Antibody Fv variants against a Mannheimia Sel1 repeat family protein

Target, a Sel1 repeat family protein from Mannheimia: MKKLLFLLTFFFSAQAIAFDPIEDGFARAAKALQKNNLKQAAEIWFPLAERGHAGSQIHFYYVITQDLEFAKSNPKVIPLLKKSAKYNEWEQVLLWKIYTEQQEFEKADYWLKKLAKTKEEAEQLFQKEKADAKTVLDDFMKLYR

Starting Fv, with VH and VL each numbered sequentially: VH: QVQLQESGPGLVKPSETLSLTCTVSGFIISLDYLHWVRQAPGKGLEWLGVIYKDKNTNYNTPFTSRLTISVDTSKNQFSLKLSSVTAADTAVYYCARLRFLFKMHWGQGTLVTVSS VL: EIVLTQSPDFQSVTPKEKVTITCRASQSDQARLHWYQQKPDQSPKLLIKHTFYLSSGIPSRFSGSGSGTDFTLTINSLEAEDAATYYCQQLRYYKFTFGQGTKLEIK

All structures and binding changes here come from a computational model's assessment of each interface, not from measurement.

1. VL Tyr94, in CDR-L3, rests against target Tyr87. How would VL Y94L change the binder's engagement with the target? Prediction: It weakens engagement greatly, and the starting design remains the parent sequence. The candidate has no reliably modelled pose, so the loss of a useful contact between aromatic rings is only a possible explanation.

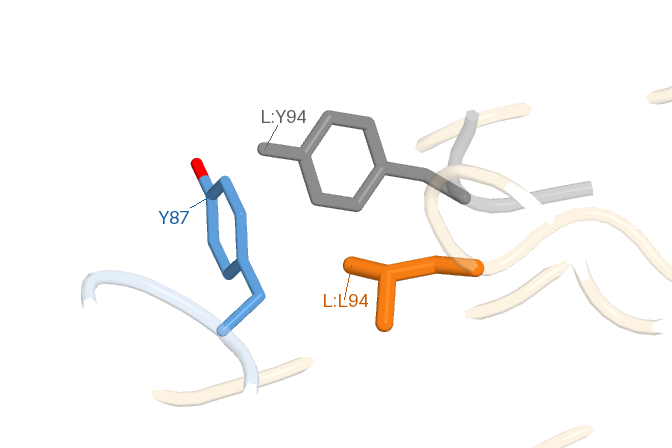
VL Y94L near target Tyr87, overlaid on the parent's pose, with the old side chain gray, the new one orange and the target blue. Each close-up shows one of several predicted models, with close polar atoms joined by dashes; a bond that most other predictions lack is treated as absent in the text.

2. VH Phe100, in CDR-H3, contacts target Glu89, Trp90, Leu125 and Glu129. VL Tyr53, in CDR-L2, hydrogen-bonds to target His59 and touches Val136. How would you rate VH F100A together with VL Y53T? Prediction: Very harmful, most likely. No dependable binding arrangement emerges. Both replacements remove a large ring from the interface, but this candidate cannot apportion the damage between them.

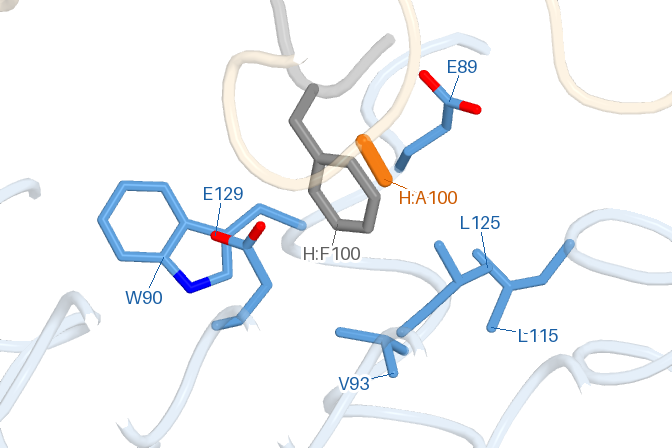
VH F100A overlaid on the parent's pose, among target residues including Glu89, Trp90 and Leu125.

3. VL His50, in CDR-L2, lies against target Ile58 and Tyr62. Does VL H50L improve binding, or is it a liability? Prediction: It improves binding and joins the parent sequence. Leucine keeps both contacts and probably suits this hydrophobic helical patch better than polar histidine. Elsewhere, VH Leu101 trades target Asn88 for Trp90, and VH Lys103 settles against target Glu129, though near the like-charged Lys128. VL Lys49 loses its salt bridge to target Asp132.

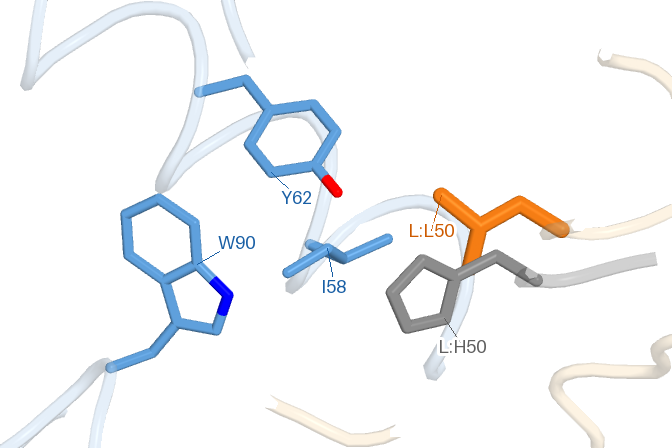
VL H50L beside target Ile58, Tyr62 and Trp90.

4. VH Phe100 still sits among target Glu89, Trp90, Leu125 and Glu129, with its backbone hydrogen-bonded to Glu89. Would VH F100A alone hurt how this binder sticks to the target? Prediction: Yes, it is expected to hurt badly. The model cannot place the candidate with confidence. Alanine could in principle keep the backbone bond, which suggests that the missing ring is what matters.

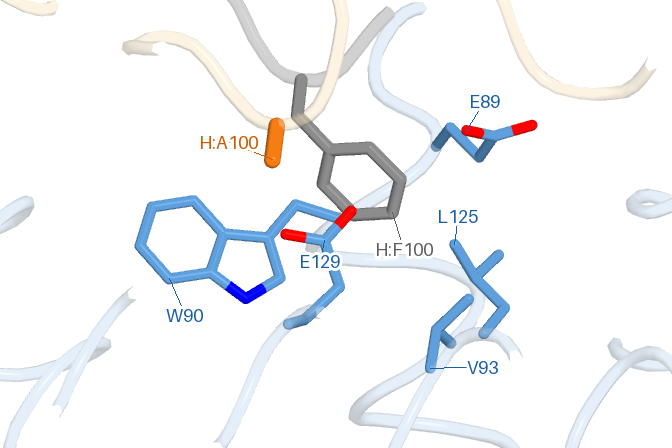
VH F100A with target Glu89, Trp90, Val93, Leu125 and Glu129.

5. VH Asp54, in CDR-H2, touches target Tyr87 and hydrogen-bonds to it. Is it correct to say that the VH D54Y candidate outperforms the parent sequence? Prediction: No, it underperforms by a wide margin. The Fv adopts a different pose, in which the new tyrosine makes no consistent target contact. A bulky ring may be unable to reproduce the short carboxylate's bond.

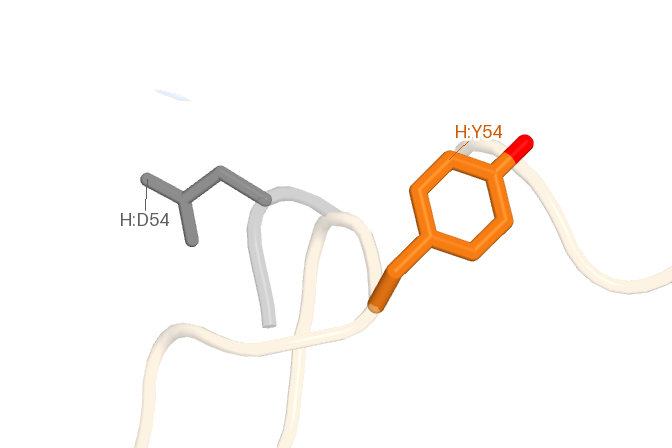
VH D54Y with the parent overlaid on the new pose and no target residue near enough to draw.

6. VL Tyr53 hydrogen-bonds to target His59 and now lies against Asp139 and Phe140 as well as Val136. How would VL Y53R change engagement? Prediction: It weakens engagement sharply. The binder docks differently, with the arginine touching target Ala54 and hydrogen-bonding to Gln57. A flexible, charged side chain seems a poor substitute for a ring on the partly hydrophobic patch that tyrosine covers.

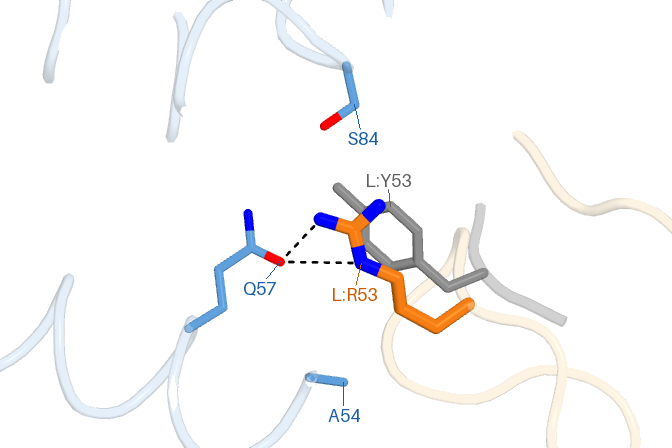
VL Y53R near target Ala54, Gln57 and Ser84, with the parent overlaid on the new pose.

7. VH Lys53, in CDR-H2, forms a salt bridge with target Glu89 and hydrogen bonds with Gln92 and the Lys114 backbone. VL Arg32, in CDR-L1, touches target Ala54. How would you rate VH K53Y combined with VL R32F? Prediction: Severely harmful, most likely. No trustworthy pose is found. Losing the lysine's polar network is a plausible cause, although neither replacement is tested alone.

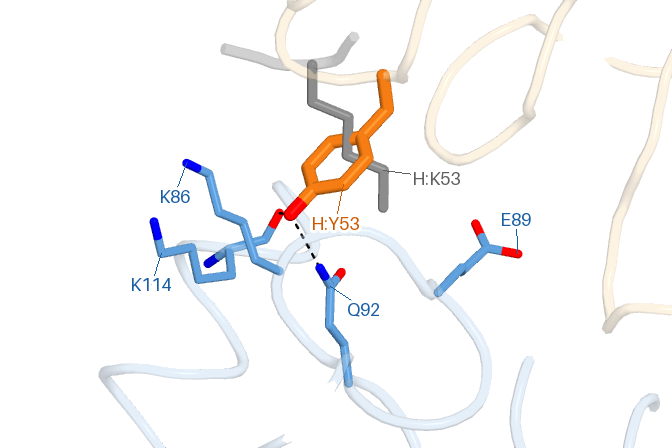
VH K53Y with target Lys86, Glu89, Gln92 and Lys114.

8. VH Arg99, in CDR-H3, lies against target Glu89 and forms a salt bridge with it. Does VH R99K improve binding, or is it a liability? Prediction: It is a serious liability, leaving the binder's placement uncertain. Lysine retains the positive charge, so the site probably also depends on arginine's reach or its flat guanidinium group, which can donate several hydrogen bonds.

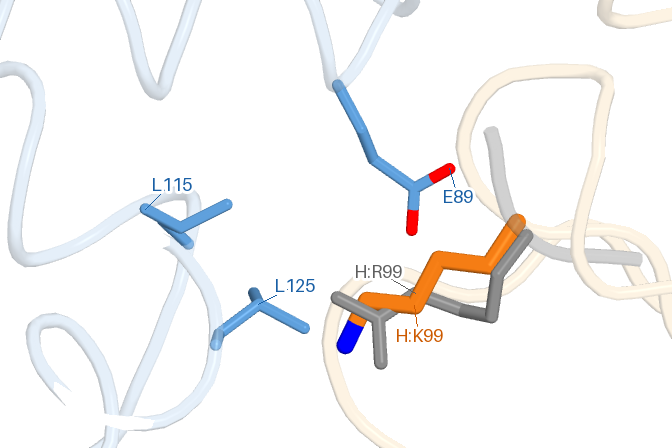
VH R99K overlaid on the parent's pose, with target Glu89, Leu115 and Leu125.

9. VH Leu31, in CDR-H1, contacts target Leu115 and Ala116, where a helix gives way to a loop. Would VH L31F hurt how the binder sticks? Prediction: No, it should actually help, and it enters the parent sequence. Phenylalanine keeps both contacts and adds target Lys114 and Lys117, so the larger ring probably covers this helix end more fully. VL Tyr94 also gains a hydrogen bond to the backbone of target Asn88.

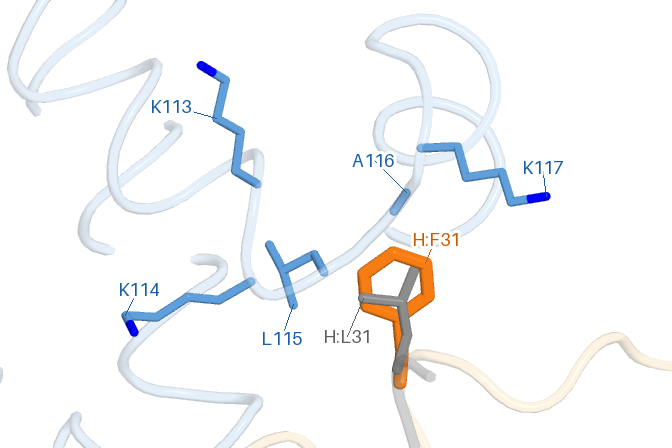
VH L31F beside the target stretch from Lys113 to Lys117.

10. VH Arg99 now hydrogen-bonds to the backbone of target Leu115 while pairing with Glu89. Is it correct to say that the VH R99E candidate binds better than the parent sequence? Prediction: No, it falls far short, and the model settles on no clear pose. Glutamate would presumably repel target Glu89, and it cannot donate the hydrogen bond to the backbone.

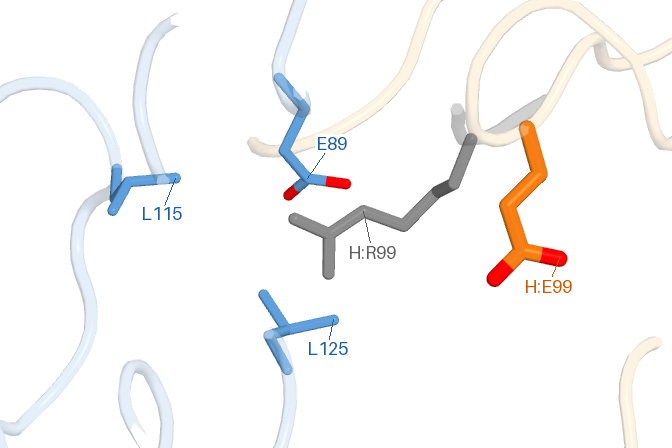
VH R99E with target Glu89, Leu115 and Leu125.

11. VH Asp54 retains its contact and hydrogen bond with target Tyr87. How would VH D54T change engagement? Prediction: It weakens engagement greatly. The pose shifts and threonine finds no lasting partner. VH Phe31 loses target Lys117, and VH Tyr33 no longer packs against target Tyr87 and Glu89. With both a small and a large substitute faring poorly, aspartate's particular shape or charge probably helps position the binder.

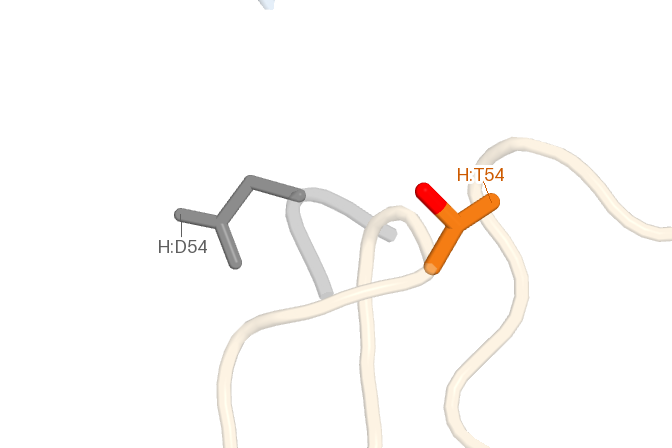
VH D54T with the parent overlaid on the new pose and no target residue within drawing range.

12. VL Tyr53 spans target His59, Val136, Asp139 and Phe140. How would you rate VL Y53T on its own? Prediction: Very harmful, most likely. Threonine reaches only target Val136, the pose shifts, and VL Tyr94 loses its hydrogen bonds to the backbone of target Tyr87 and Asn88. Although threonine has a hydroxyl, it appears too short to bond with target His59 or cover the patch.

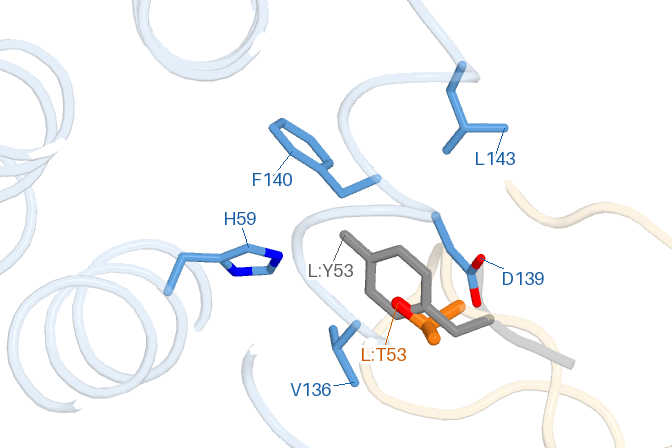
VL Y53T with target His59, Val136, Asp139, Phe140 and Leu143.

13. VH Leu34, in CDR-H1, has no regular target contact, whereas VL Tyr53 occupies the patch around target His59. Does VH L34W with VL Y53T improve binding, or is the pair a liability? Prediction: It is a major liability, with no reliable pose. VL Y53T is already damaging alone, so the tryptophan offers no apparent rescue, and its own effect remains unknown.

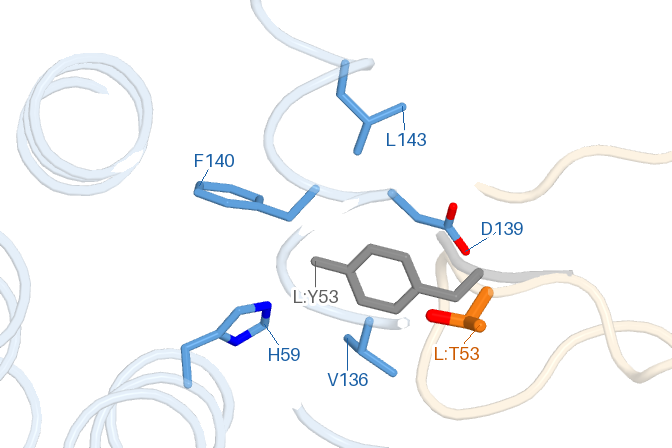
VL Y53T overlaid on the parent's pose, near target residues including His59, Val136 and Phe140.

14. VH Phe100 touches two acidic target residues, Glu89 and Glu129, alongside Trp90 and Leu125. Would VH F100R hurt how the binder sticks? Prediction: Yes, it should hurt considerably. The candidate cannot be positioned with any certainty. Nearby acids might seem to invite arginine, but the site more likely rewards nonpolar packing against the tryptophan, the leucine and the glutamates' carbon atoms.

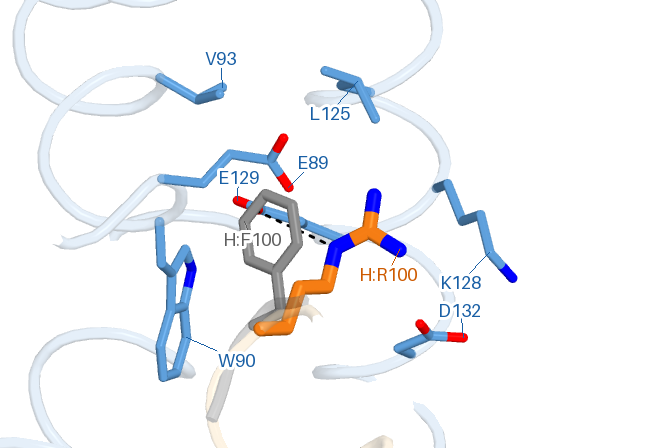
VH F100R among target residues including Glu89, Trp90, Lys128, Glu129 and Asp132.

15. VH Phe100 pairs its ring contacts, including target Trp90 and Leu125, with a backbone hydrogen bond to Glu89. Is it correct to say that the VH F100G candidate outperforms the parent sequence? Prediction: No, it does far worse and yields no convincing complex. Glycine removes the side chain entirely and may also loosen CDR-H3.

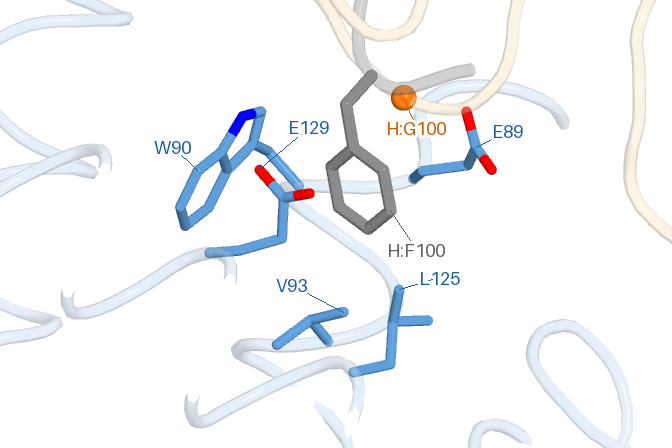
VH F100G overlaid on the parent's pose, near target residues including Glu89, Trp90 and Leu125.

16. VH Asn58, in CDR-H2, makes no consistent target contact. VL Tyr94 rests on target Tyr87 and hydrogen-bonds to the backbone of Tyr87 and Asn88. How would VH N58D with VL Y94L change engagement? Prediction: The pair strengthens engagement, and both enter the parent sequence. VL Leu94 touches target Tyr87 without those bonds, while VH Asp58 has no steady partner. VH Tyr33 exchanges its bond to the target Tyr87 backbone for bonds to the Lys86 backbone and Gln92, and VH Tyr52 gains contact with target Lys86. VH Phe31 loses target Lys114, and VH Asp54 loses its bond to target Tyr87. These contacts do not clearly explain the gain. VL Y94L alone fares badly in the starting design, so the difference could reflect VH N58D, the replacements adopted since, or both.

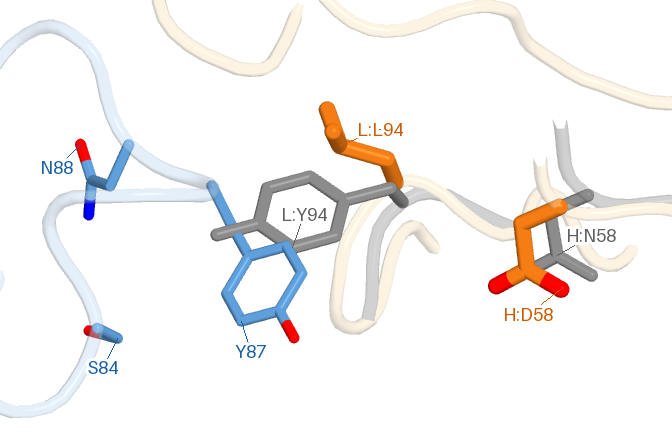
VL Y94L and VH N58D with target Ser84, Tyr87 and Asn88.

17. In the updated parent sequence, VH Phe100 still contacts target Glu89, Trp90, Leu125 and Glu129. How would you rate VH F100A in this setting? Prediction: Very harmful, most likely, and the parent sequence stands. Again no dependable pose emerges, suggesting that gains elsewhere cannot make up for this ring.

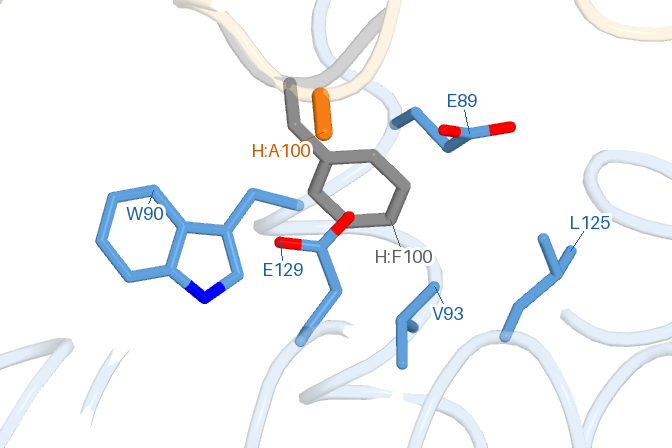
VH F100A beside target Glu89, Trp90, Val93, Leu125 and Glu129.

The best design overall is candidate 16, which carries VH L31F, VH N58D, VL H50L and VL Y94L. It has a confidently modelled interface and is predicted to bind far better than the starting Fv.

Its sequence: VH: QVQLQESGPGLVKPSETLSLTCTVSGFIISFDYLHWVRQAPGKGLEWLGVIYKDKNTDYNTPFTSRLTISVDTSKNQFSLKLSSVTAADTAVYYCARLRFLFKMHWGQGTLVTVSS VL: EIVLTQSPDFQSVTPKEKVTITCRASQSDQARLHWYQQKPDQSPKLLIKLTFYLSSGIPSRFSGSGSGTDFTLTINSLEAEDAATYYCQQLRYLKFTFGQGTKLEIK

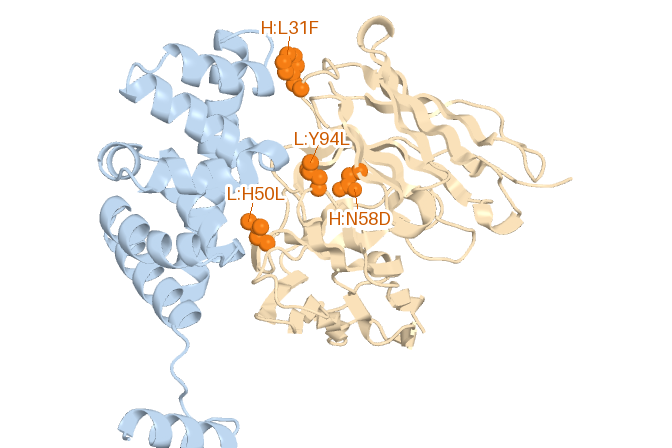
The final complex, with the target pale blue, the binder pale orange and side chains that differ from the start as orange spheres.

The predictions favor a binder that surrounds target Glu89. VH Phe100 supplies a ring against target Trp90 and Leu125, while VH Arg99 and VH Lys53 supply salt bridges to the glutamate, though the lysine's contribution is not isolated. Near target Tyr87, they favor aspartate at VH 54, with VH Tyr33 and VH Tyr52 providing modelled but untested contacts. Leucine at VL 94 is supported only alongside the other adopted replacements.

Elsewhere, the predictions prefer tyrosine at VL 53 to span target His59 and Phe140, leucine at VL 50 against target Ile58 and Tyr62, and phenylalanine at VH 31 over target Leu115 to Lys117. They argue against shrinking or charging VH Phe100 or VL Tyr53, exchanging VH Asp54 for tyrosine or threonine, and replacing VH Arg99 with glutamate or even lysine.